Designing a minibinder against a DUF3293 domain-containing protein

A tryptophan on a strand, close to a helix bearing alanine, threonine and leucine, is the most distinctive residue of this site on the DUF3293 domain-containing protein from Burkholderiaceae. The starting design is a 65-residue minibinder that meets the site with two helices. All structures and effects described here are computed, and none has been confirmed by experiment.

Target sequence: MNGLPTPLRPSAETIQAYEQTDYLAEDHPPVCLRIGDSGQQHRAWLARHGATSASILTAWNPFGQELARAENDALQARLQTTILHSNLAWLPARGEDPKGSWQPEPGFCVFDMPPALLDEWLQLFRQNAAVRLDANEGCRLVWHPEIARMLTQPS

Starting binder sequence: MSRDERRLRRLERRQERIKQRAIRLLESGDTSDENREEIDRLSRRHRAIGRAIRALRRLIRREQR

Predicted starting complex, target first:
């Protein structure tokens, strides 16, 4: 690793920000996922896509590092290419602040992504977390593997 | 080979061509609004064809029972 940054333990404020975000899958109409939603709330929506899970992720601002628009666009293009190669079904997505305090962040909603693949993509795109909805387990954050390990340890 | 199976293959080939075109545009490094709009158009078509493919596969499976 040629000096690539490592993930950092997220602050409580960062975790709260993720948990308070509206995660929209850009279906017609859009479907809003929130951390803590039950799987039952979204079961019909998943069934319309022939799916049992959905994952929302982005390539913007790796590990929370604000980048220029052109850099973020290039990272999103790489993620979209990766999604296309996977042949998984997908929709555009975005994260929004329900209070309107920041600009929406673009992302993708990918259906039936194997959990191991999501872990791999979080590492590849250096993202803190993704949002995952399972019909059986509800809507939760899935942390980058190194961050997940940090969070099981005492501060 | 059934008419439905022949149609399925045509849809699969069309979807693959659209996918490859979208990938070429994504890999080009062109960040213009025009390129972004074309990628979005191709992506919408790709998803629509995907829905048609899934529906046709379900029909073919029922016919094979």
């Amino acid at each position: 690793m040629n000096g690539l940054p490592t993930p950092l333990r997220p602050s409580a404020e960062t975790i709260q920000a993720y948990e308070q975000t509206d995660y929209l899958a850009e279906d017609h109409p859009p479907v809003c996922l929130r951390i803590g939603d039950s799987g039952q709330q979204h079961r019909a929506w998943l069934a319309r896509h022939g799916a049992t899970s959905a994952s929302i992720l982005t390539a913007w601002n790796p590990f929370g590092q604000e980048l220029a628009r052109a850099e973020n666009d290039a990272l999103q293009a790489r993620l979209q290419t990766t999604i296309l190669h996977s042949n998984l079904a997908w929709l555009p997505a975005r994260g929004e602040d329900p209070k309107g305090s920041w600009q929406p962040e673009p992302g993708f909603c990918v259906f039936d992504m194997p959990p191991a693949l999501l872990d791999e993509w979080l590492q590849l795109f250096r993202q803190n977390a993704a949002v995952r909805l399972d019909a059986n387990e509800g809507c939760r954050l899935v942390w980058h593997p190194e961050i997940a390990r940090m969070l099981t340890q005492p501060s | 080979m059934s008419r439905d199976e022949r149609r399925l293959r045509r849809l699969e080939r069309r979807q693959e061509r659209i996918k490859q075109r979208a990938i070429r545009l994504l890999e080009s490094g062109d960040t213009s609004d025009e390129n972004r709009e074309e990628i979005d158009r191709l992506s919408r078509r790709h998803r629509a064809i995907g829905r048609a493919i899934r529906a046709l596969r379900r029909l073919i499976r029922r016919e094979q029972r």

On the binder's first helix, Lys19 lies against target Leu84 and hydrogen bonds to Asn87, Ile23 rests on target Thr81, Leu84 and His85, and Leu26 covers target Ala77, Gln80 and Thr81. On the second helix, Ser43 hydrogen bonds to target Gln80 and touches the tryptophan, Trp90. Binder His46 meets target Leu84, and binder Arg47 lies across target Trp90 and Pro92.

A mutant with asparagine in place of both Arg47 and Arg54 scores far below the starting design. Asn47 touches target Ala89 and Trp90 and hydrogen bonds to the Trp90 backbone, but no longer reaches Pro92. Position 54 loses a faint contact with target Ala89, and binder Ser43 loses its hydrogen bond. The shorter reach at 47 is a plausible cause, though the two replacements cannot be separated.

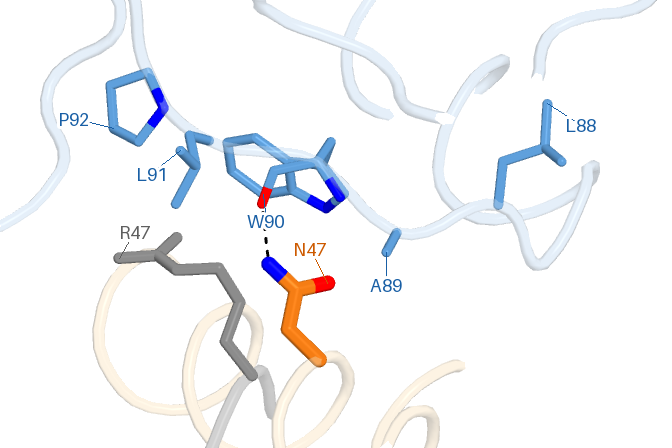
Asparagine (orange) in place of binder Arg47 (gray), with target residues including Ala89, Trp90 and Pro92 in blue. Here and below, any dashes link polar atoms that lie close in one sampled model; a bond that most other predictions lack is treated as absent in the text.

Phenylalanine in place of Arg47 is predicted to diminish binding sharply. The ring settles against target His49 and Leu91 and leaves Trp90 and Pro92. A rigid aromatic group apparently cannot follow the path that arginine's flexible chain takes over the strand.

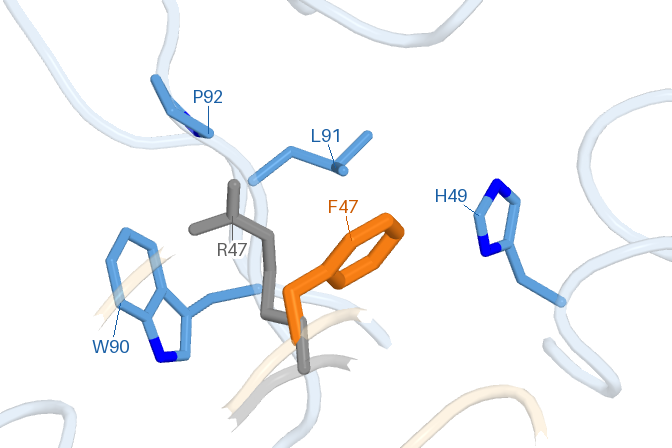
Phenylalanine in place of Arg47, near target His49, Trp90, Leu91 and Pro92.

With threonine in place of Ser43, the mutant comes out ahead in the prediction and becomes the best design so far. Thr43 stays against target Trp90 but gives up the hydrogen bond to Gln80. Its extra methyl group may suit the nonpolar surface around the tryptophan well enough to outweigh that loss.

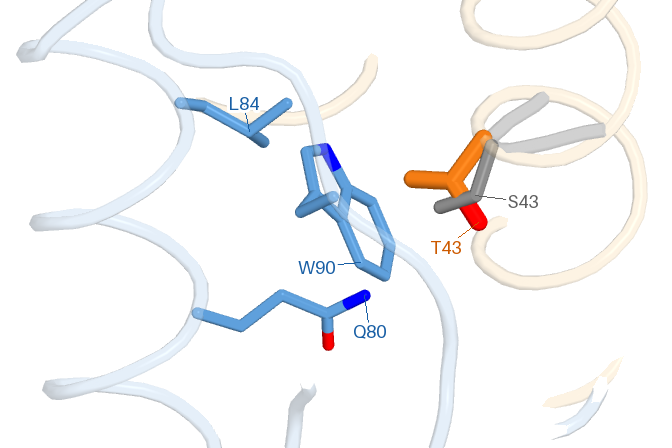
Threonine in place of Ser43, with target Gln80, Leu84 and Trp90.

On this Thr43 design, tryptophan in place of Arg47 ranks far worse. Arginine runs along target Trp90, Leu91 and Pro92, whereas the new indole only grazes Trp90. As with phenylalanine, a large ring seems to be the wrong shape for this surface.

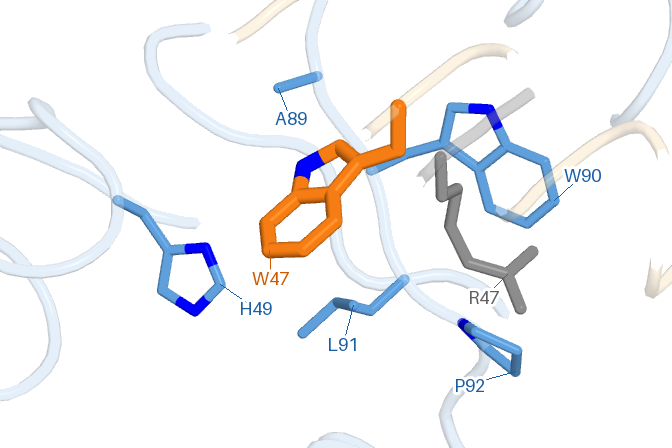
Tryptophan in place of Arg47, beside target His49 and Ala89 through Pro92.

Arginine in place of Ala22, on the first helix, is strongly disfavored by the calculation. Alanine sits just within reach of target Leu84, and with arginine there the binder has no reliable placement. A long, charged side chain may be hard to accommodate so near the leucine.

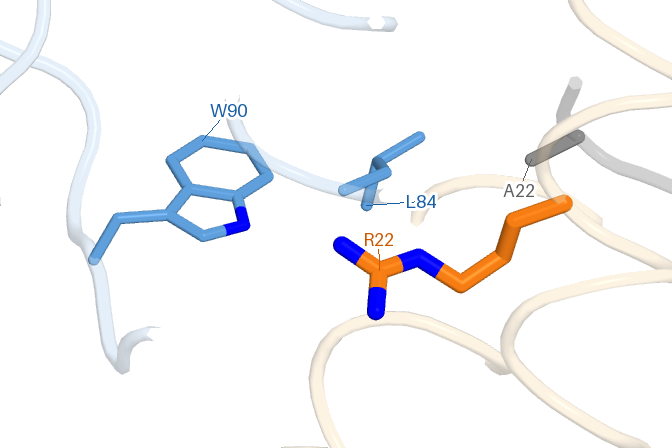
Arginine in place of Ala22, with target Leu84 and Trp90.

Putting phenylalanine in place of both His46 and Arg54 leaves the mutant far behind in the prediction. Both second-helix positions have only marginal contacts beforehand. Afterwards Phe46 presses on target Leu84, Phe54 rests on target His49 and Gly50, and binder Thr43 gains a hydrogen bond to target Gln80. These added contacts do not explain the decline.

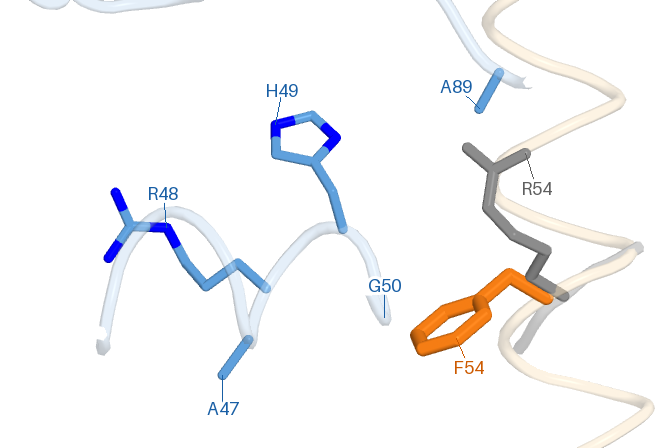
Phenylalanine in place of Arg54, near target His49, Gly50 and Ala89.

A mutant carrying isoleucine in place of Leu26 and histidine in place of Arg47 scores far below the best design so far. Ile26 keeps target Ala77, Gln80 and Thr81 as neighbors. His47 keeps target Trp90, Leu91 and Pro92 and adds a hydrogen bond to the Trp90 backbone, while binder Thr43 gains one to target Gln80. With the partners all retained, the cause may lie in finer details of fit.

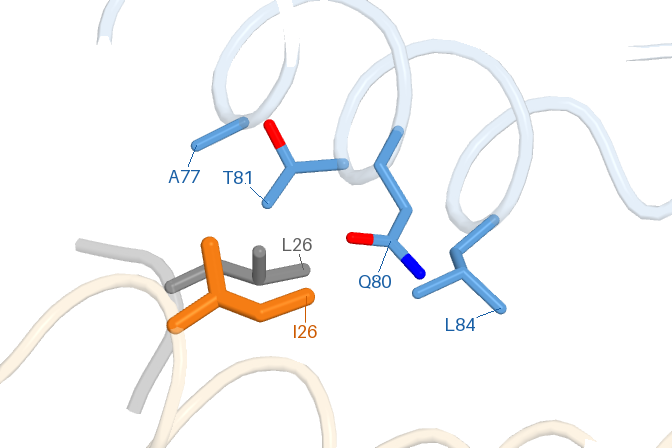
Isoleucine in place of Leu26, with target Ala77, Gln80, Thr81 and Leu84.

Arginine in place of Lys19 is predicted to diminish binding greatly. The side chain still lies on target Leu84, but its hydrogen bond moves from Asn87 to the Leu84 backbone. Binder Ile23 loses target Thr81, which binder Glu27 now contacts, and binder Arg54 settles on target His49. Since the charge is unchanged, lysine's geometry probably matters, with the broader arginine tip shifting the interface.

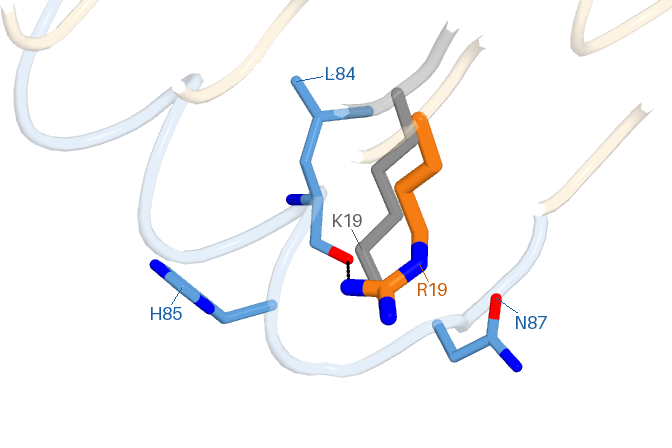
Arginine in place of Lys19, beside target Leu84, His85 and Asn87.

Taken alone, isoleucine in place of Leu26 ranks worse than the best design so far. It meets the same target residues, Ala77, Gln80 and Thr81, so the cost may come from branching next to the backbone, which changes the shape and suits a helix less well. The drop is milder than when His47 accompanies it, suggesting that histidine carries a cost of its own.

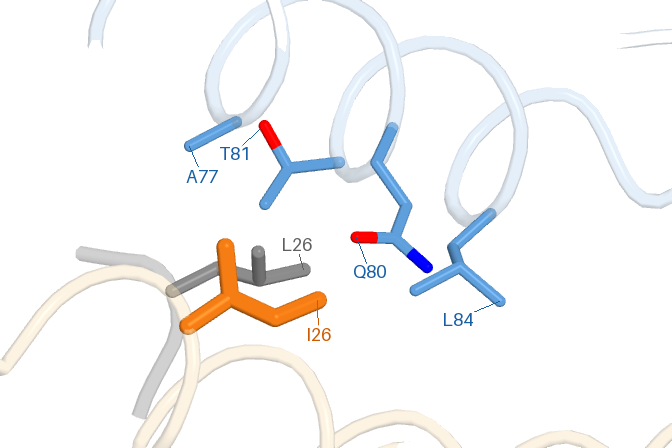
Isoleucine in place of Leu26, facing target Ala77, Gln80, Thr81 and Leu84.

Alanine in place of Leu26 comes out far behind, and the prediction no longer settles on a dependable binding arrangement. A methyl group presumably cannot span target Ala77, Gln80 and Thr81 as leucine does. Together with the isoleucine result, this points to a need for both bulk and a particular shape.

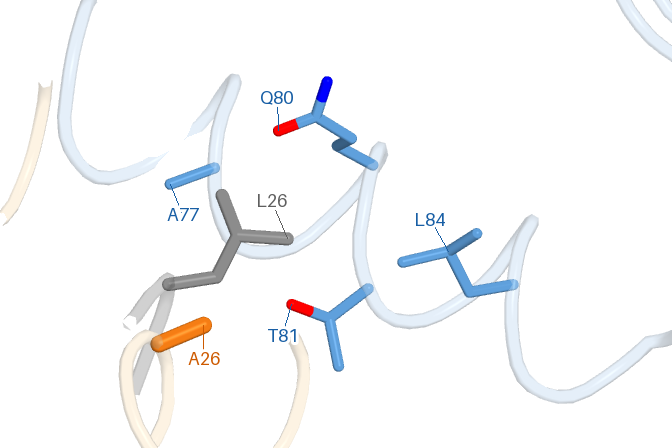
Alanine in place of Leu26, with target Ala77, Gln80, Thr81 and Leu84.

Serine in place of Glu27 scores about level with the best design so far and is not kept. Glutamate only brushes target Thr81, and serine makes no lasting contact. Neither the charge nor the length of this peripheral side chain appears to count for much.

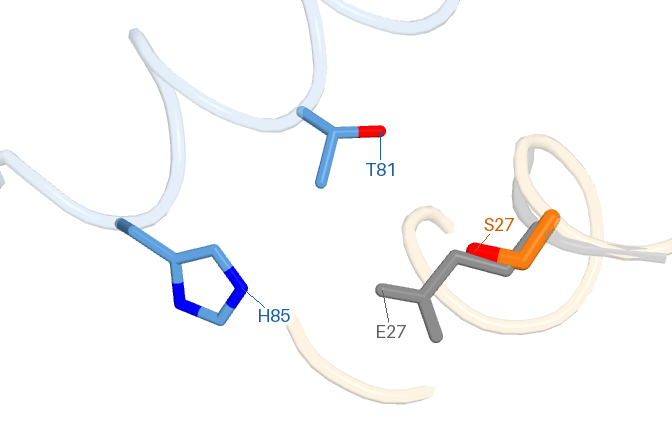
Serine in place of Glu27, near target Thr81 and His85.

Lysine in place of Arg36, on the second helix, leaves the ranking essentially unchanged, so arginine stays. Lysine forms a salt bridge with target Asp73, where arginine has no consistent partner. Charge pairs at the rim of an interface compete with water, which may be why this one brings no clear gain.

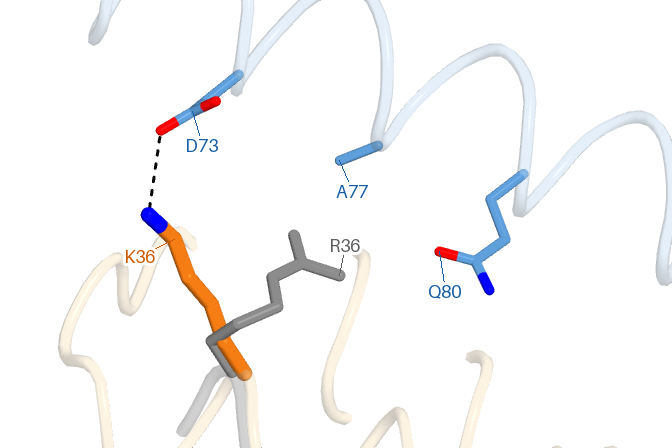
Lysine in place of Arg36, with target Asp73, Ala77 and Gln80.

Phenylalanine in place of Gln15, together with lysine in place of Arg44, is predicted to boost binding, and both join Thr43 in the best design so far. On the first helix, Phe15 lightly touches target Asn87, whereas glutamine has no regular contact. Position 44, on the second helix, has none with either side chain. So small a change in contacts leaves the gain unexplained, and neither replacement can be credited alone.

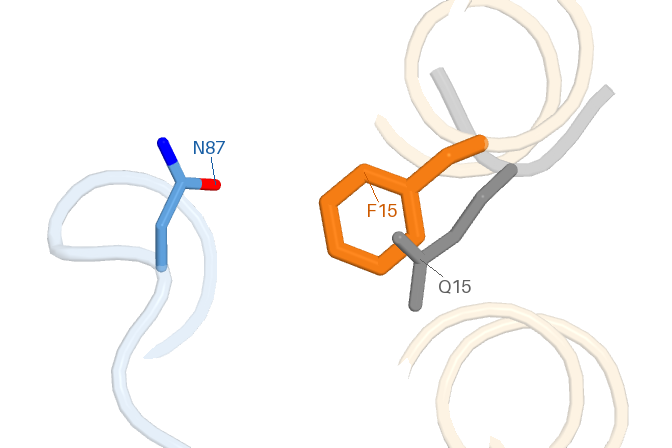
Phenylalanine in place of Gln15, near target Asn87.

Against that design, a mutant with glutamine in place of Ile23 and methionine in place of Arg47 ranks far worse. Its position on the target is uncertain. Glutamine brings a polar amide to the patch that isoleucine covers on target Thr81, Leu84 and His85, and methionine removes the charged tip of the side chain lying over target Trp90 and Pro92. Either or both could be responsible.

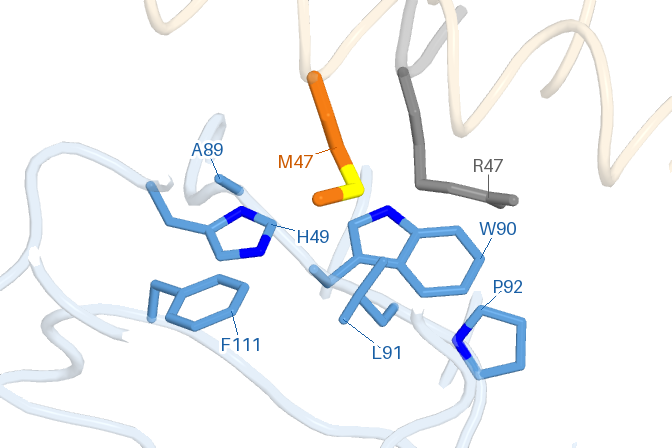
Methionine in place of Arg47, with target residues including His49, Trp90, Pro92 and Phe111.

The pairing of phenylalanine in place of Lys19 and asparagine in place of Arg36 is heavily disfavored by the calculation, which finds no trustworthy arrangement for the complex. Phenylalanine cannot supply lysine's hydrogen bond to target Asn87. Because Arg36 has no stable contact to lose, position 19 is the likelier cause, though it is not isolated here.

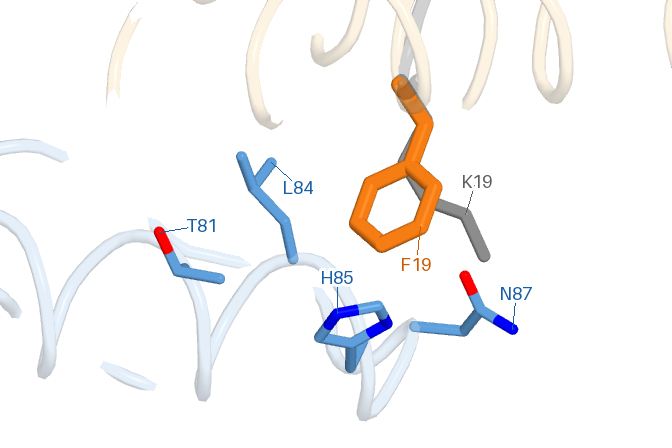
Phenylalanine in place of Lys19, overlaid on the earlier design's pose, with target Thr81, Leu84, His85 and Asn87.

With glutamine in place of Lys19 and alanine in place of Glu27, the mutant scores far below the best design so far and cannot be placed with confidence. Glutamine can form hydrogen bonds, but it is neutral and shorter than lysine, and may fail to cross target Leu84 and reach Asn87. The tolerance of serine at 27 suggests that losing glutamate's light touch on target Thr81 matters less.

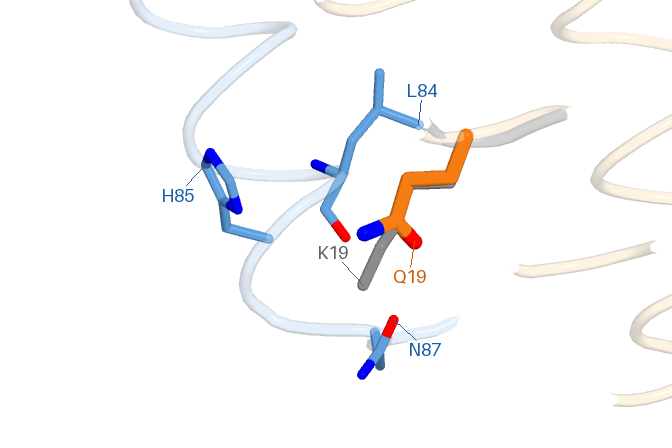
Glutamine in place of Lys19, overlaid on the earlier design's pose, with target Leu84, His85 and Asn87.

Histidine in place of Ala22, combined with glutamate in place of His46, comes out far behind in the prediction. Both original residues only skim target Leu84. His22 now lies against it and hydrogen bonds to target Gln80, while Glu46 grazes target Leu84 and Trp90. Elsewhere, binder Ile23, Thr43 and Arg47 lose target Thr81, Leu84 and Trp90, respectively. Arg47 gains a hydrogen bond to the backbone of target Glu26, and binder Glu27 moves onto target Thr81. The new contacts seem to be a poor exchange for the central packing.

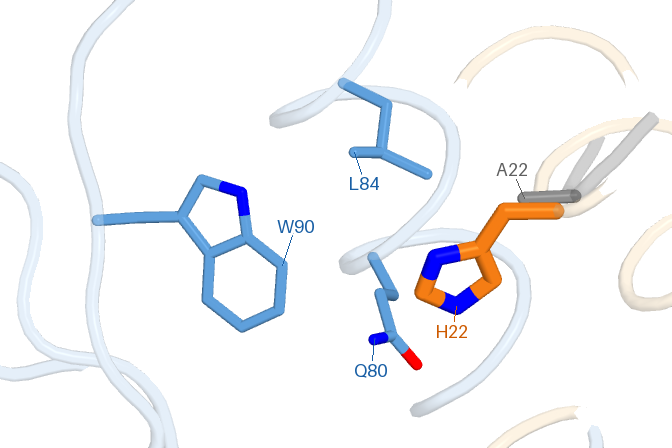
Histidine in place of Ala22, with target Gln80, Leu84 and Trp90.

Proline in place of Thr31 and alanine in place of Arg61 together rank about the same as the best design so far, and neither is carried forward. Position 31 lies in the binder's connecting loop and position 61 near the end of its second helix. Neither engages the target before or after, which fits the neutral result.

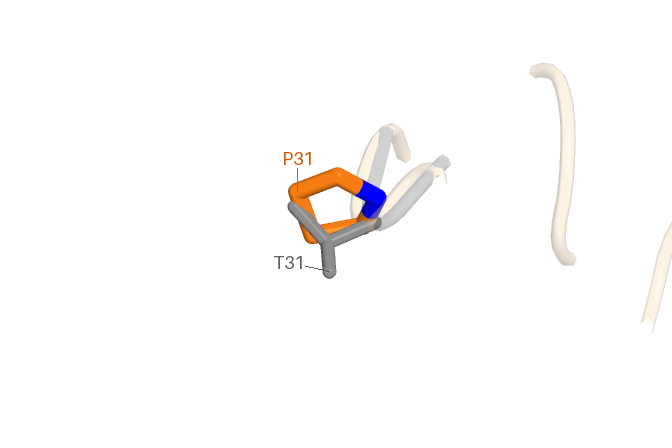
Proline in place of Thr31, with no target residue close enough to draw.

Glutamate in place of Arg47 is predicted to diminish binding severely. The contacts with target Trp90 and Pro92 disappear, and no stable ones replace them. A shorter, negatively charged side chain is probably a poor match for an electron-rich indole and a nonpolar proline ring.

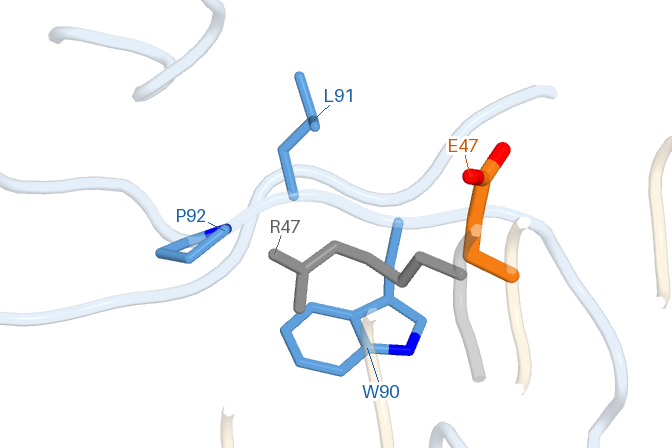
Glutamate in place of Arg47, with target Trp90, Leu91 and Pro92.

The best design overall has phenylalanine in place of Gln15, threonine in place of Ser43 and lysine in place of Arg44. It ranks far better than the starting design, and its interface is predicted with confidence.

Final binder sequence: MSRDERRLRRLERRFERIKQRAIRLLESGDTSDENREEIDRLTKRHRAIGRAIRALRRLIRREQR

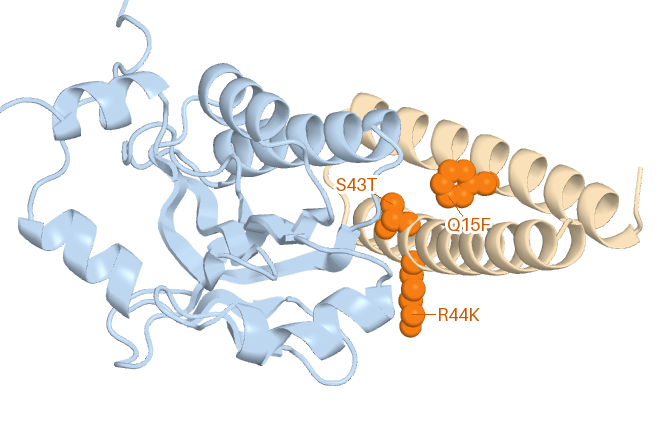
The final complex, with the target in pale blue, the binder in pale orange and the side chains that differ from the start as orange spheres.

The predictions favor a binder that covers both the target helix from Ala77 to His85 and the strand from Trp90 to Pro92, using binder positions 19, 23, 26, 43 and 47. On the first helix, they favor lysine at 19 to cross target Leu84 and hydrogen bond to Asn87, and leucine at 26 to fit over target Ala77, Gln80 and Thr81. Isoleucine at 23 supplies nonpolar contact between them, although its only replacement comes paired with another. On the second helix, they favor threonine over serine at 43, against target Leu84 and Trp90, and a long, flexible arginine at 47 across target Trp90 and Pro92. Binder Phe15 and Lys44 are favored as a pair, and positions 27, 31, 36 and 61 show some room for variation.

The calculation disfavors aromatic or acidic residues at 47, arginine at 19 despite its matching charge, and a small or beta-branched residue at 26. Both mutants that enlarge binder Ala22 also fall far behind, as do both double mutants that replace binder His46. Added hydrogen bonds and salt bridges bring no dependable gain here, and the predictions favor keeping the fit around target Leu84 and Trp90 intact.